Researcher: How does a small helical binder grip a surface where greasy and aromatic side chains lie among charged ones? The target is an AlpA family transcriptional regulator from Pseudomonadota.

Target sequence: MTDDSRELLRQAYEGKSLTTAQAAAYLNLSPNTLSRWRWSGDGPRFHKFGRAVRYDRADLDEWIAQTACDSTTGEAA

Starting binder: NPFIRMFRKHQKILEQIVKSEKNKKALKEQKKLLKRAKKELKKIERAKAKGDSKAMLRAIVKFTDLVKIILDIAEESSN

The two are predicted to dock like this:
């Protein structure tokens, strides 16, 4: 058991504006996956401040609900 | 489903935080909130099974709000 997982999760829940690393920790994905999705347009909504990329946790939650219901409808059958 | 497992992982971390709480007042509040968070996770699971993304999102928001409150209480009481 590592405290790194607890700290990253705590940061993701405390922050309103998450870095790519924090968003990846929240979603249990790699940061590289989120970066790839930004280019392909497949992942959650993000915002740019200059070169900085940020995610709102609310947008992550919305993306989760939509994605889980789309793919799991077929899986659950 | 990876998202259900994700929220279950969040709940397991939360359970460990509550188990380690030494402050009696904080522990009482954390247990109450954890019980509510567990009910919301069951609602997340049921909404996913029905394909109801709006219900799922509402349950996610409530679950995550409860998680944040518990984490805040644990942080305040650890000092």

Modeller: It has to cover the nonpolar patches without stranding the charges. All structures and outcomes here are a structural model's predictions, plausible but unmeasured. Every mutation is in the binder, and each design is compared with the baseline, the best so far.

Researcher: Binder Ile13, in the first helix, rests against target Arg6 and Leu9. Would glutamine in its place mature affinity?

Modeller: No, predicted affinity stays flat. Glutamine keeps the Leu9 contact and loses Arg6, so this spot seems to tolerate a polar side chain.

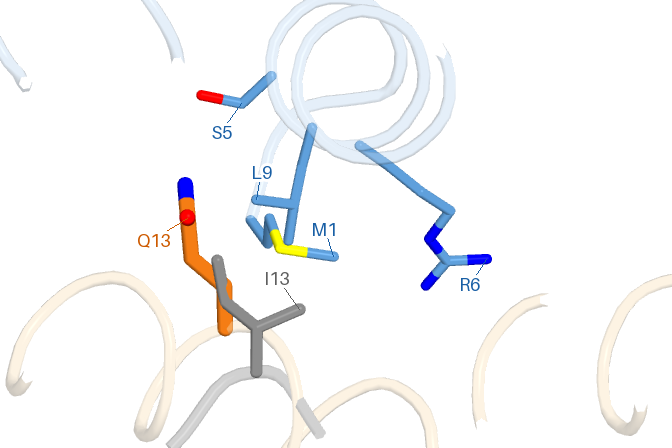
Glutamine in place of Ile13 near target Arg6 and Leu9, with the old side chain gray, the new one orange and target residues blue. Only one of the repeated predictions is pictured each time, with dashes for its possible hydrogen bonds; the description keeps to bonds found in a majority of the models.

Researcher: In the third helix, Met56 lies on target Ala65 and Ala68, while Glu75 forms a salt bridge with target Arg10, close to Glu14. Do tyrosine in place of Met56 and histidine in place of Glu75 make a stronger or weaker binder?

Modeller: A weaker one, by prediction, with no reliable pose. A rigid ring may fit the alanines less well than flexible methionine, and histidine gives up the negative charge. Either could be responsible.

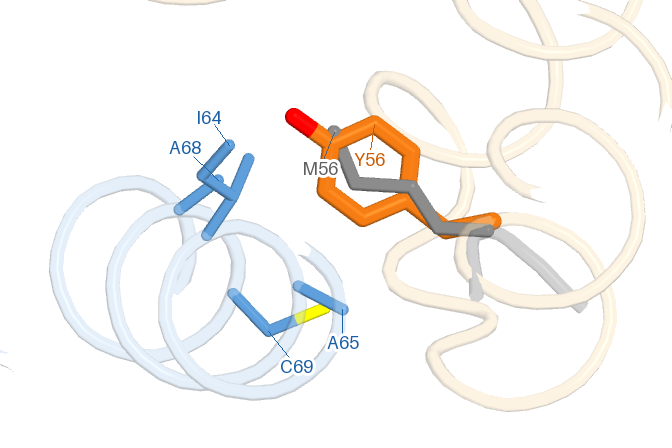
Tyrosine in place of Met56, with target Ile64, Ala65, Ala68 and Cys69.

Researcher: Phe63, also in the third helix, only grazes target Tyr13. What happens with leucine in its place?

Modeller: Predicted binding stays level. Leucine makes no lasting target contact, suggesting the ring adds little to the interface.

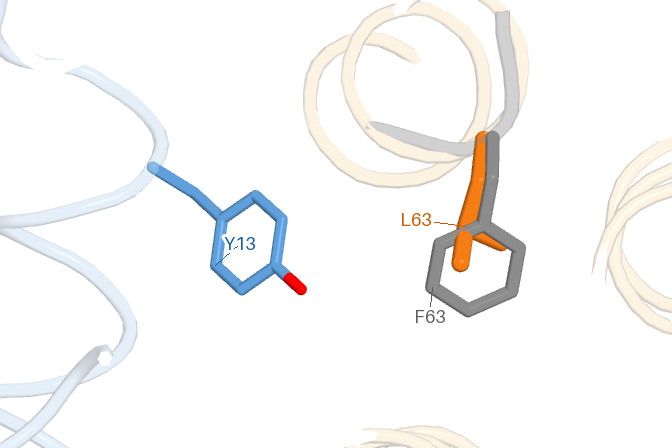
Leucine in place of Phe63, with target Tyr13.

Researcher: Ile17, in the first helix, leans on target Arg6. What does leucine in its place do to the strength of the complex?

Modeller: Nothing notable is predicted. The Arg6 contact lapses, so it is probably peripheral.

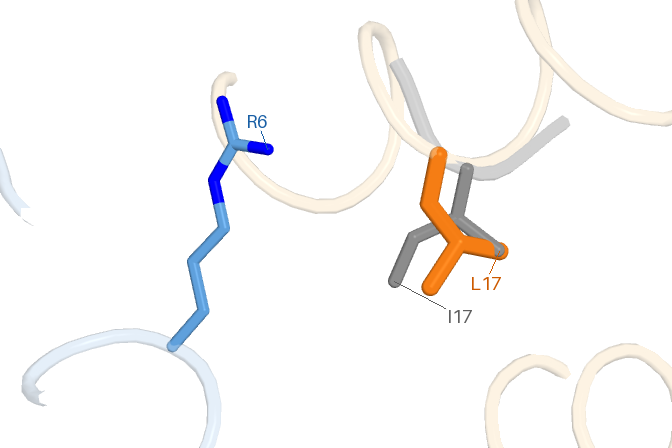
Leucine in place of Ile17, with target Arg6.

Researcher: Lys68, in the third helix, lies against target Tyr13. Does isoleucine in its place make the binder less effective?

Modeller: No, it is predicted to be equally effective. Isoleucine also meets Tyr13, so lysine's carbon chain probably matters more here than its charge.

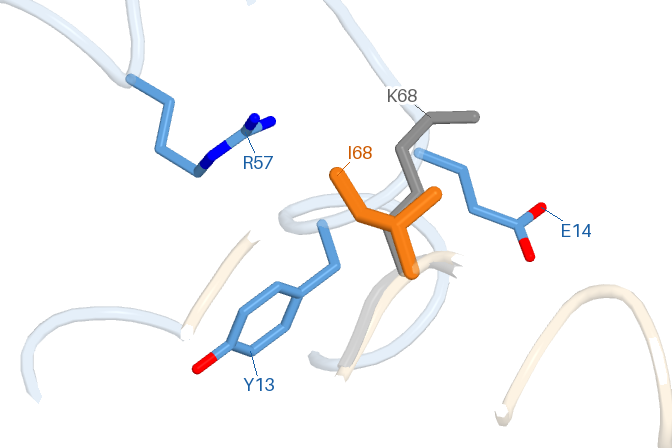
Isoleucine in place of Lys68, with target Tyr13, Glu14 and Arg57.

Researcher: Along that helix, Ile60 touches target Asp61, and Thr64 touches target Tyr13 and hydrogen-bonds to Arg57. Are arginine in place of Ile60 and phenylalanine in place of Thr64 a help, a hindrance or neither?

Modeller: A major predicted hindrance, leaving no dependable pose. Both side chains grow in the middle of the binding face, so crowding is plausible, though their effects cannot be separated.

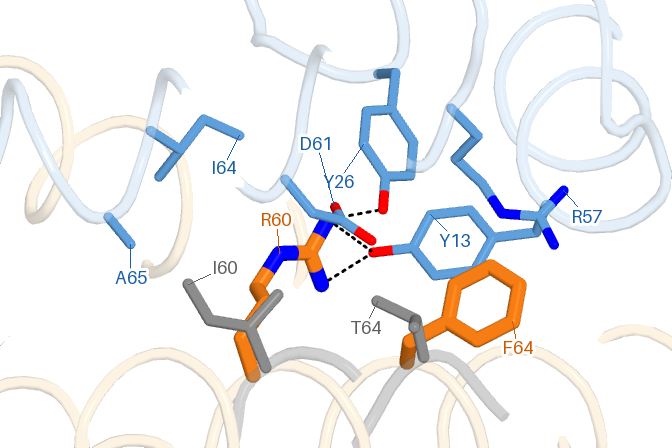
Arginine in place of Ile60 and phenylalanine in place of Thr64, with target Tyr13, Tyr26, Arg57 and Asp61.

Researcher: Lys48, in the second helix, meets target Thr72. Would asparagine in its place count as affinity maturation?

Modeller: No, computed affinity holds steady. Asparagine merely brushes target Ala68, Cys69 and Thr72, suggesting that this edge contributes little.

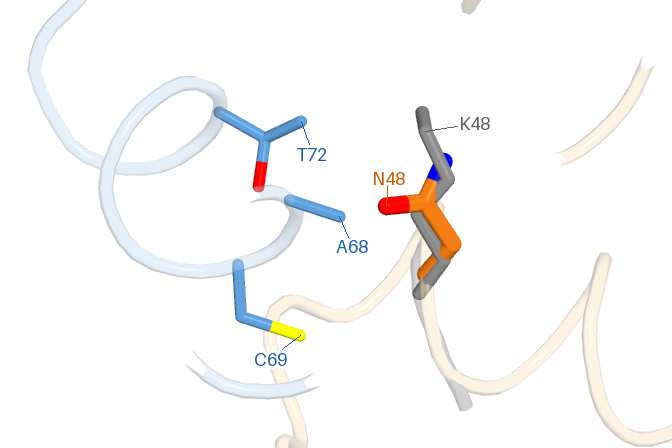
Asparagine in place of Lys48, with target Ala68, Cys69 and Thr72.

Researcher: Take tryptophan in place of Met56, which covers the two target alanines, with aspartate in place of Glu75, the partner of target Arg10. Stronger or weaker?

Modeller: Far weaker in the prediction, and the binder finds no convincing placement. Tryptophan may be too bulky, and aspartate may fall short of Arg10 despite keeping the charge. Neither is tested alone.

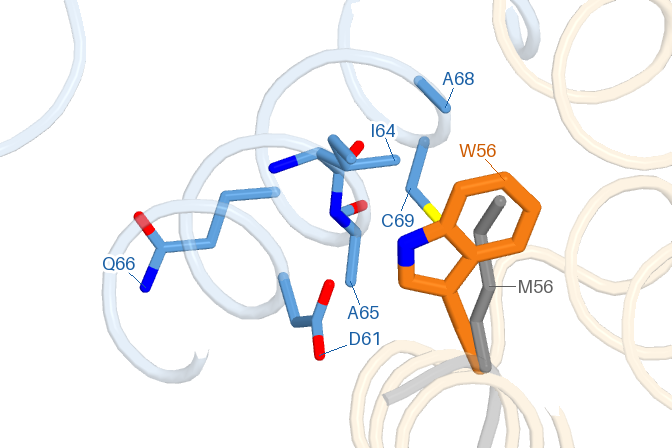
Tryptophan in place of Met56, laid onto the earlier design's pose, with target Ile64, Ala65, Ala68 and Cys69.

Researcher: His10, in the first helix, nestles among target Leu9, Tyr13 and Tyr26, hydrogen-bonding to Tyr13 and the Tyr26 backbone. Ser53, in the third, touches target Ala65 and Cys69. What happens with tyrosine in place of His10 and aspartate in place of Ser53?

Modeller: Predicted binding deteriorates sharply, and the pose becomes uncertain. Tyrosine is unlikely to reproduce histidine's hydrogen-bond geometry, while aspartate brings charge to a largely nonpolar spot. Either or both may hurt.

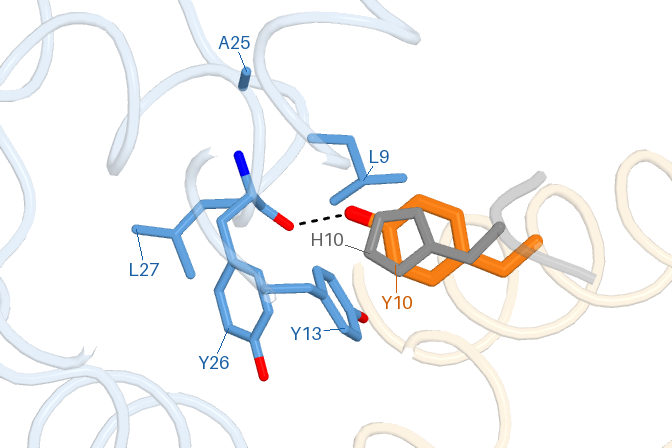
Tyrosine in place of His10, with target Leu9, Tyr13, Tyr26 and Leu27.

Researcher: Leu71, in the third helix, sits against target Arg10 and Tyr13. What does phenylalanine in its place do to the complex?

Modeller: It strengthens the modelled complex, and this design becomes the baseline. Phenylalanine keeps both contacts and reaches target Leu9, which binder Ile13 no longer touches. The broader ring probably fills this patch more fully.

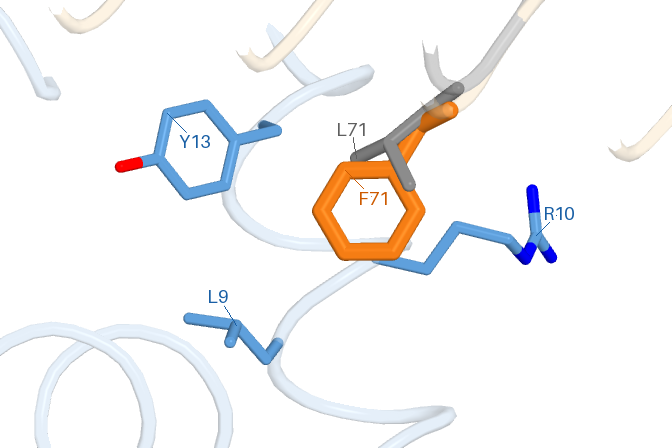
Phenylalanine in place of Leu71, with target Leu9, Arg10 and Tyr13.

Researcher: Now take leucine in place of Ile60, beside target Asp61, and valine in place of Phe71, on target Leu9, Arg10 and Tyr13. Is the binder less effective?

Modeller: Yes, much less, the model predicts. Leucine keeps Asp61 and adds target Ile64, but valine touches only target Arg10 and Glu14, and binder Leu57 loses target Glu62. Giving up Leu9 and Tyr13 is a plausible cause, though the leucine may share the blame. Phe71 stays.

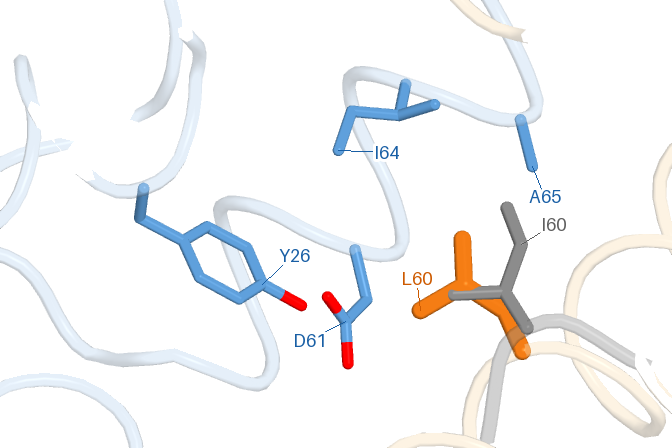
Leucine in place of Ile60, with target Tyr26, Asp61, Ile64 and Ala65.

Researcher: Asp72, in the third helix, sits near target Glu14, another negative charge. What is your verdict on methionine in its place?

Modeller: A predicted help, so it joins Phe71 in the baseline. Methionine lies against Glu14, probably replacing repulsion with contact along the glutamate's carbon chain, even though binder Glu75 now sits near that charge.

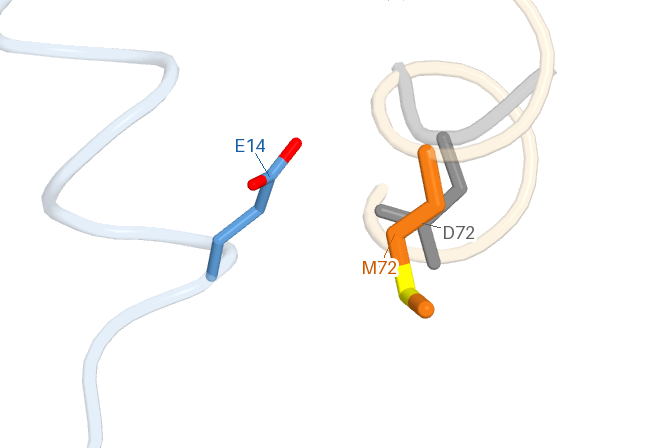
Methionine in place of Asp72, with target Glu14.

Researcher: Phe3, in the first helix, contacts target Trp63, Ile64, Thr67 and Ala68, and Lys48 now skims target Ala68 and Cys69. Would tryptophan in place of Phe3 and phenylalanine in place of Lys48 mature affinity?

Modeller: No, expected affinity is about the same. Tryptophan trades Thr67 for target Leu27, and phenylalanine settles on Ala68. Both rings apparently fit without a net gain.

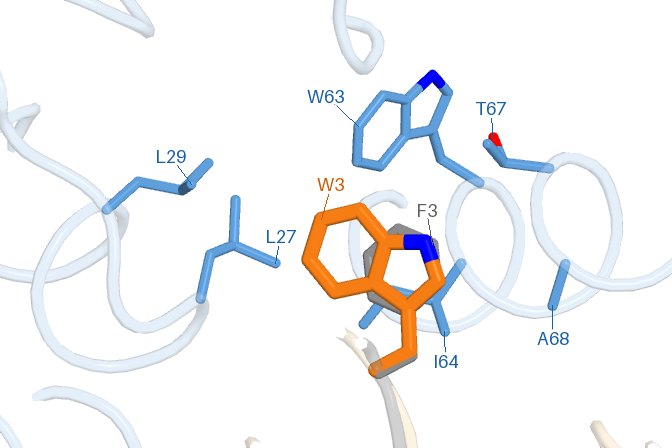
Tryptophan in place of Phe3, with target Leu27, Trp63, Ile64, Thr67 and Ala68.

Researcher: Lys12, in the first helix, has no lasting target contact. Is a design with arginine in its place stronger or weaker?

Modeller: Neither; it is predicted to bind equivalently. Arginine keeps the charge and likewise stays clear of the target.

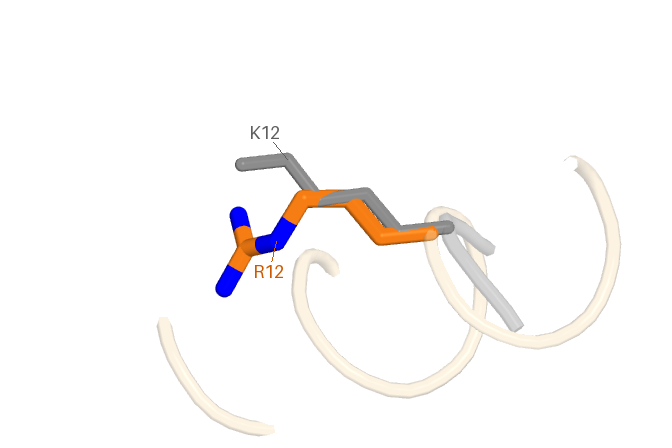
Arginine in place of Lys12, with no target residue close enough to draw.

Researcher: Pro2, at the start of the first helix, touches the target's own Glu75. What happens with arginine in its place?

Modeller: Binding is expected to stay level. Arginine only brushes target Leu29 and forms no salt bridge with that glutamate, so its charge seems to go unused.

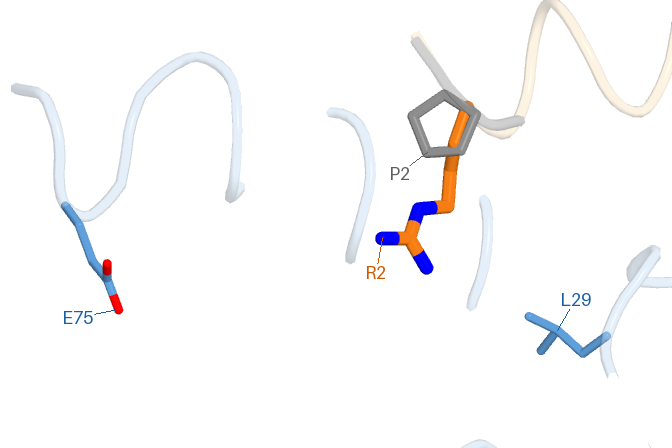
Arginine in place of Pro2, with target Leu29 and Glu75.

Researcher: Lys48 skims target Ala68 and Cys69, and Thr64 meets target Tyr13 and hydrogen-bonds to Arg57. What do valine in place of Lys48 and alanine in place of Thr64 do to the complex?

Modeller: They strengthen it in the prediction, and both are kept. Valine still only skims the target, while alanine keeps Tyr13 without the hydrogen bond. Binder Glu75 gains packing against target Arg10, and binder Lys9 loses a hydrogen bond to target Asn28. A smaller residue at 64 might let the helix settle, but the contacts do not clearly explain the gain, and neither mutation is isolated.

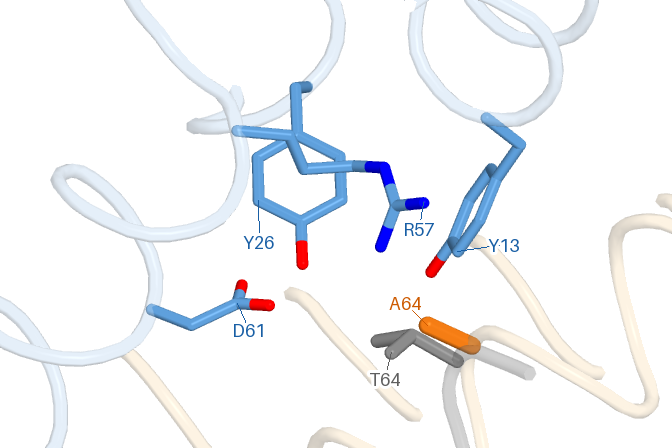
Alanine in place of Thr64, with target Tyr13, Tyr26, Arg57 and Asp61.

Researcher: Which design is best overall?

Modeller: That one, carrying Val48, Ala64, Phe71 and Met72. It is predicted to bind far better than the starting design, with a confidently modelled interface.

Final binder: NPFIRMFRKHQKILEQIVKSEKNKKALKEQKKLLKRAKKELKKIERAVAKGDSKAMLRAIVKFADLVKIIFMIAEESSN

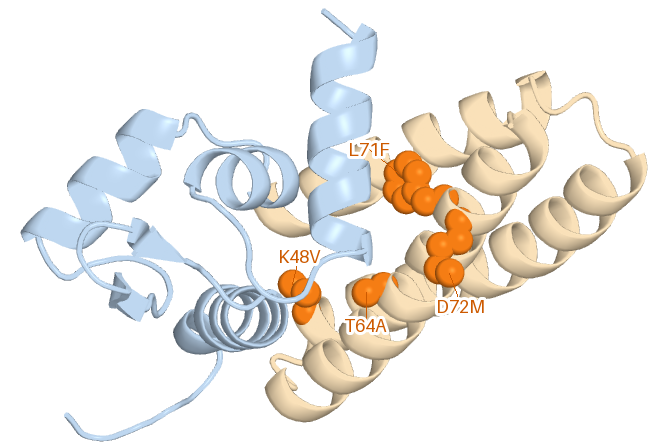
The whole final complex, with the target pale blue, the binder pale orange and side chains that differ from the start as orange spheres.

Researcher: What does this target want from a binder?

Modeller: The predictions favor a largely nonpolar face built from the first and third helices. The clearest preferences are an aromatic ring at binder position 71, spanning target Leu9, Arg10 and Tyr13, and an uncharged side chain such as methionine at 72, beside target Glu14. Binder Phe3, Met6 and Phe7 cover the patch around target Ile64, while Ala64, Val67 and Lys68 surround target Tyr13.

With less certainty, because the evidence comes from paired mutations, they favor keeping the binder's hydrogen-bonding His10, small Ser53, flexible Met56, aliphatic Ile60 and salt-bridging Glu75, with a small residue at 64. Binder positions 2, 12, 13, 17, 48 and 63 look tolerant. The predictions argue against a negative charge at 72 and, more tentatively, against rings at 56 or 64 and a short side chain at 71.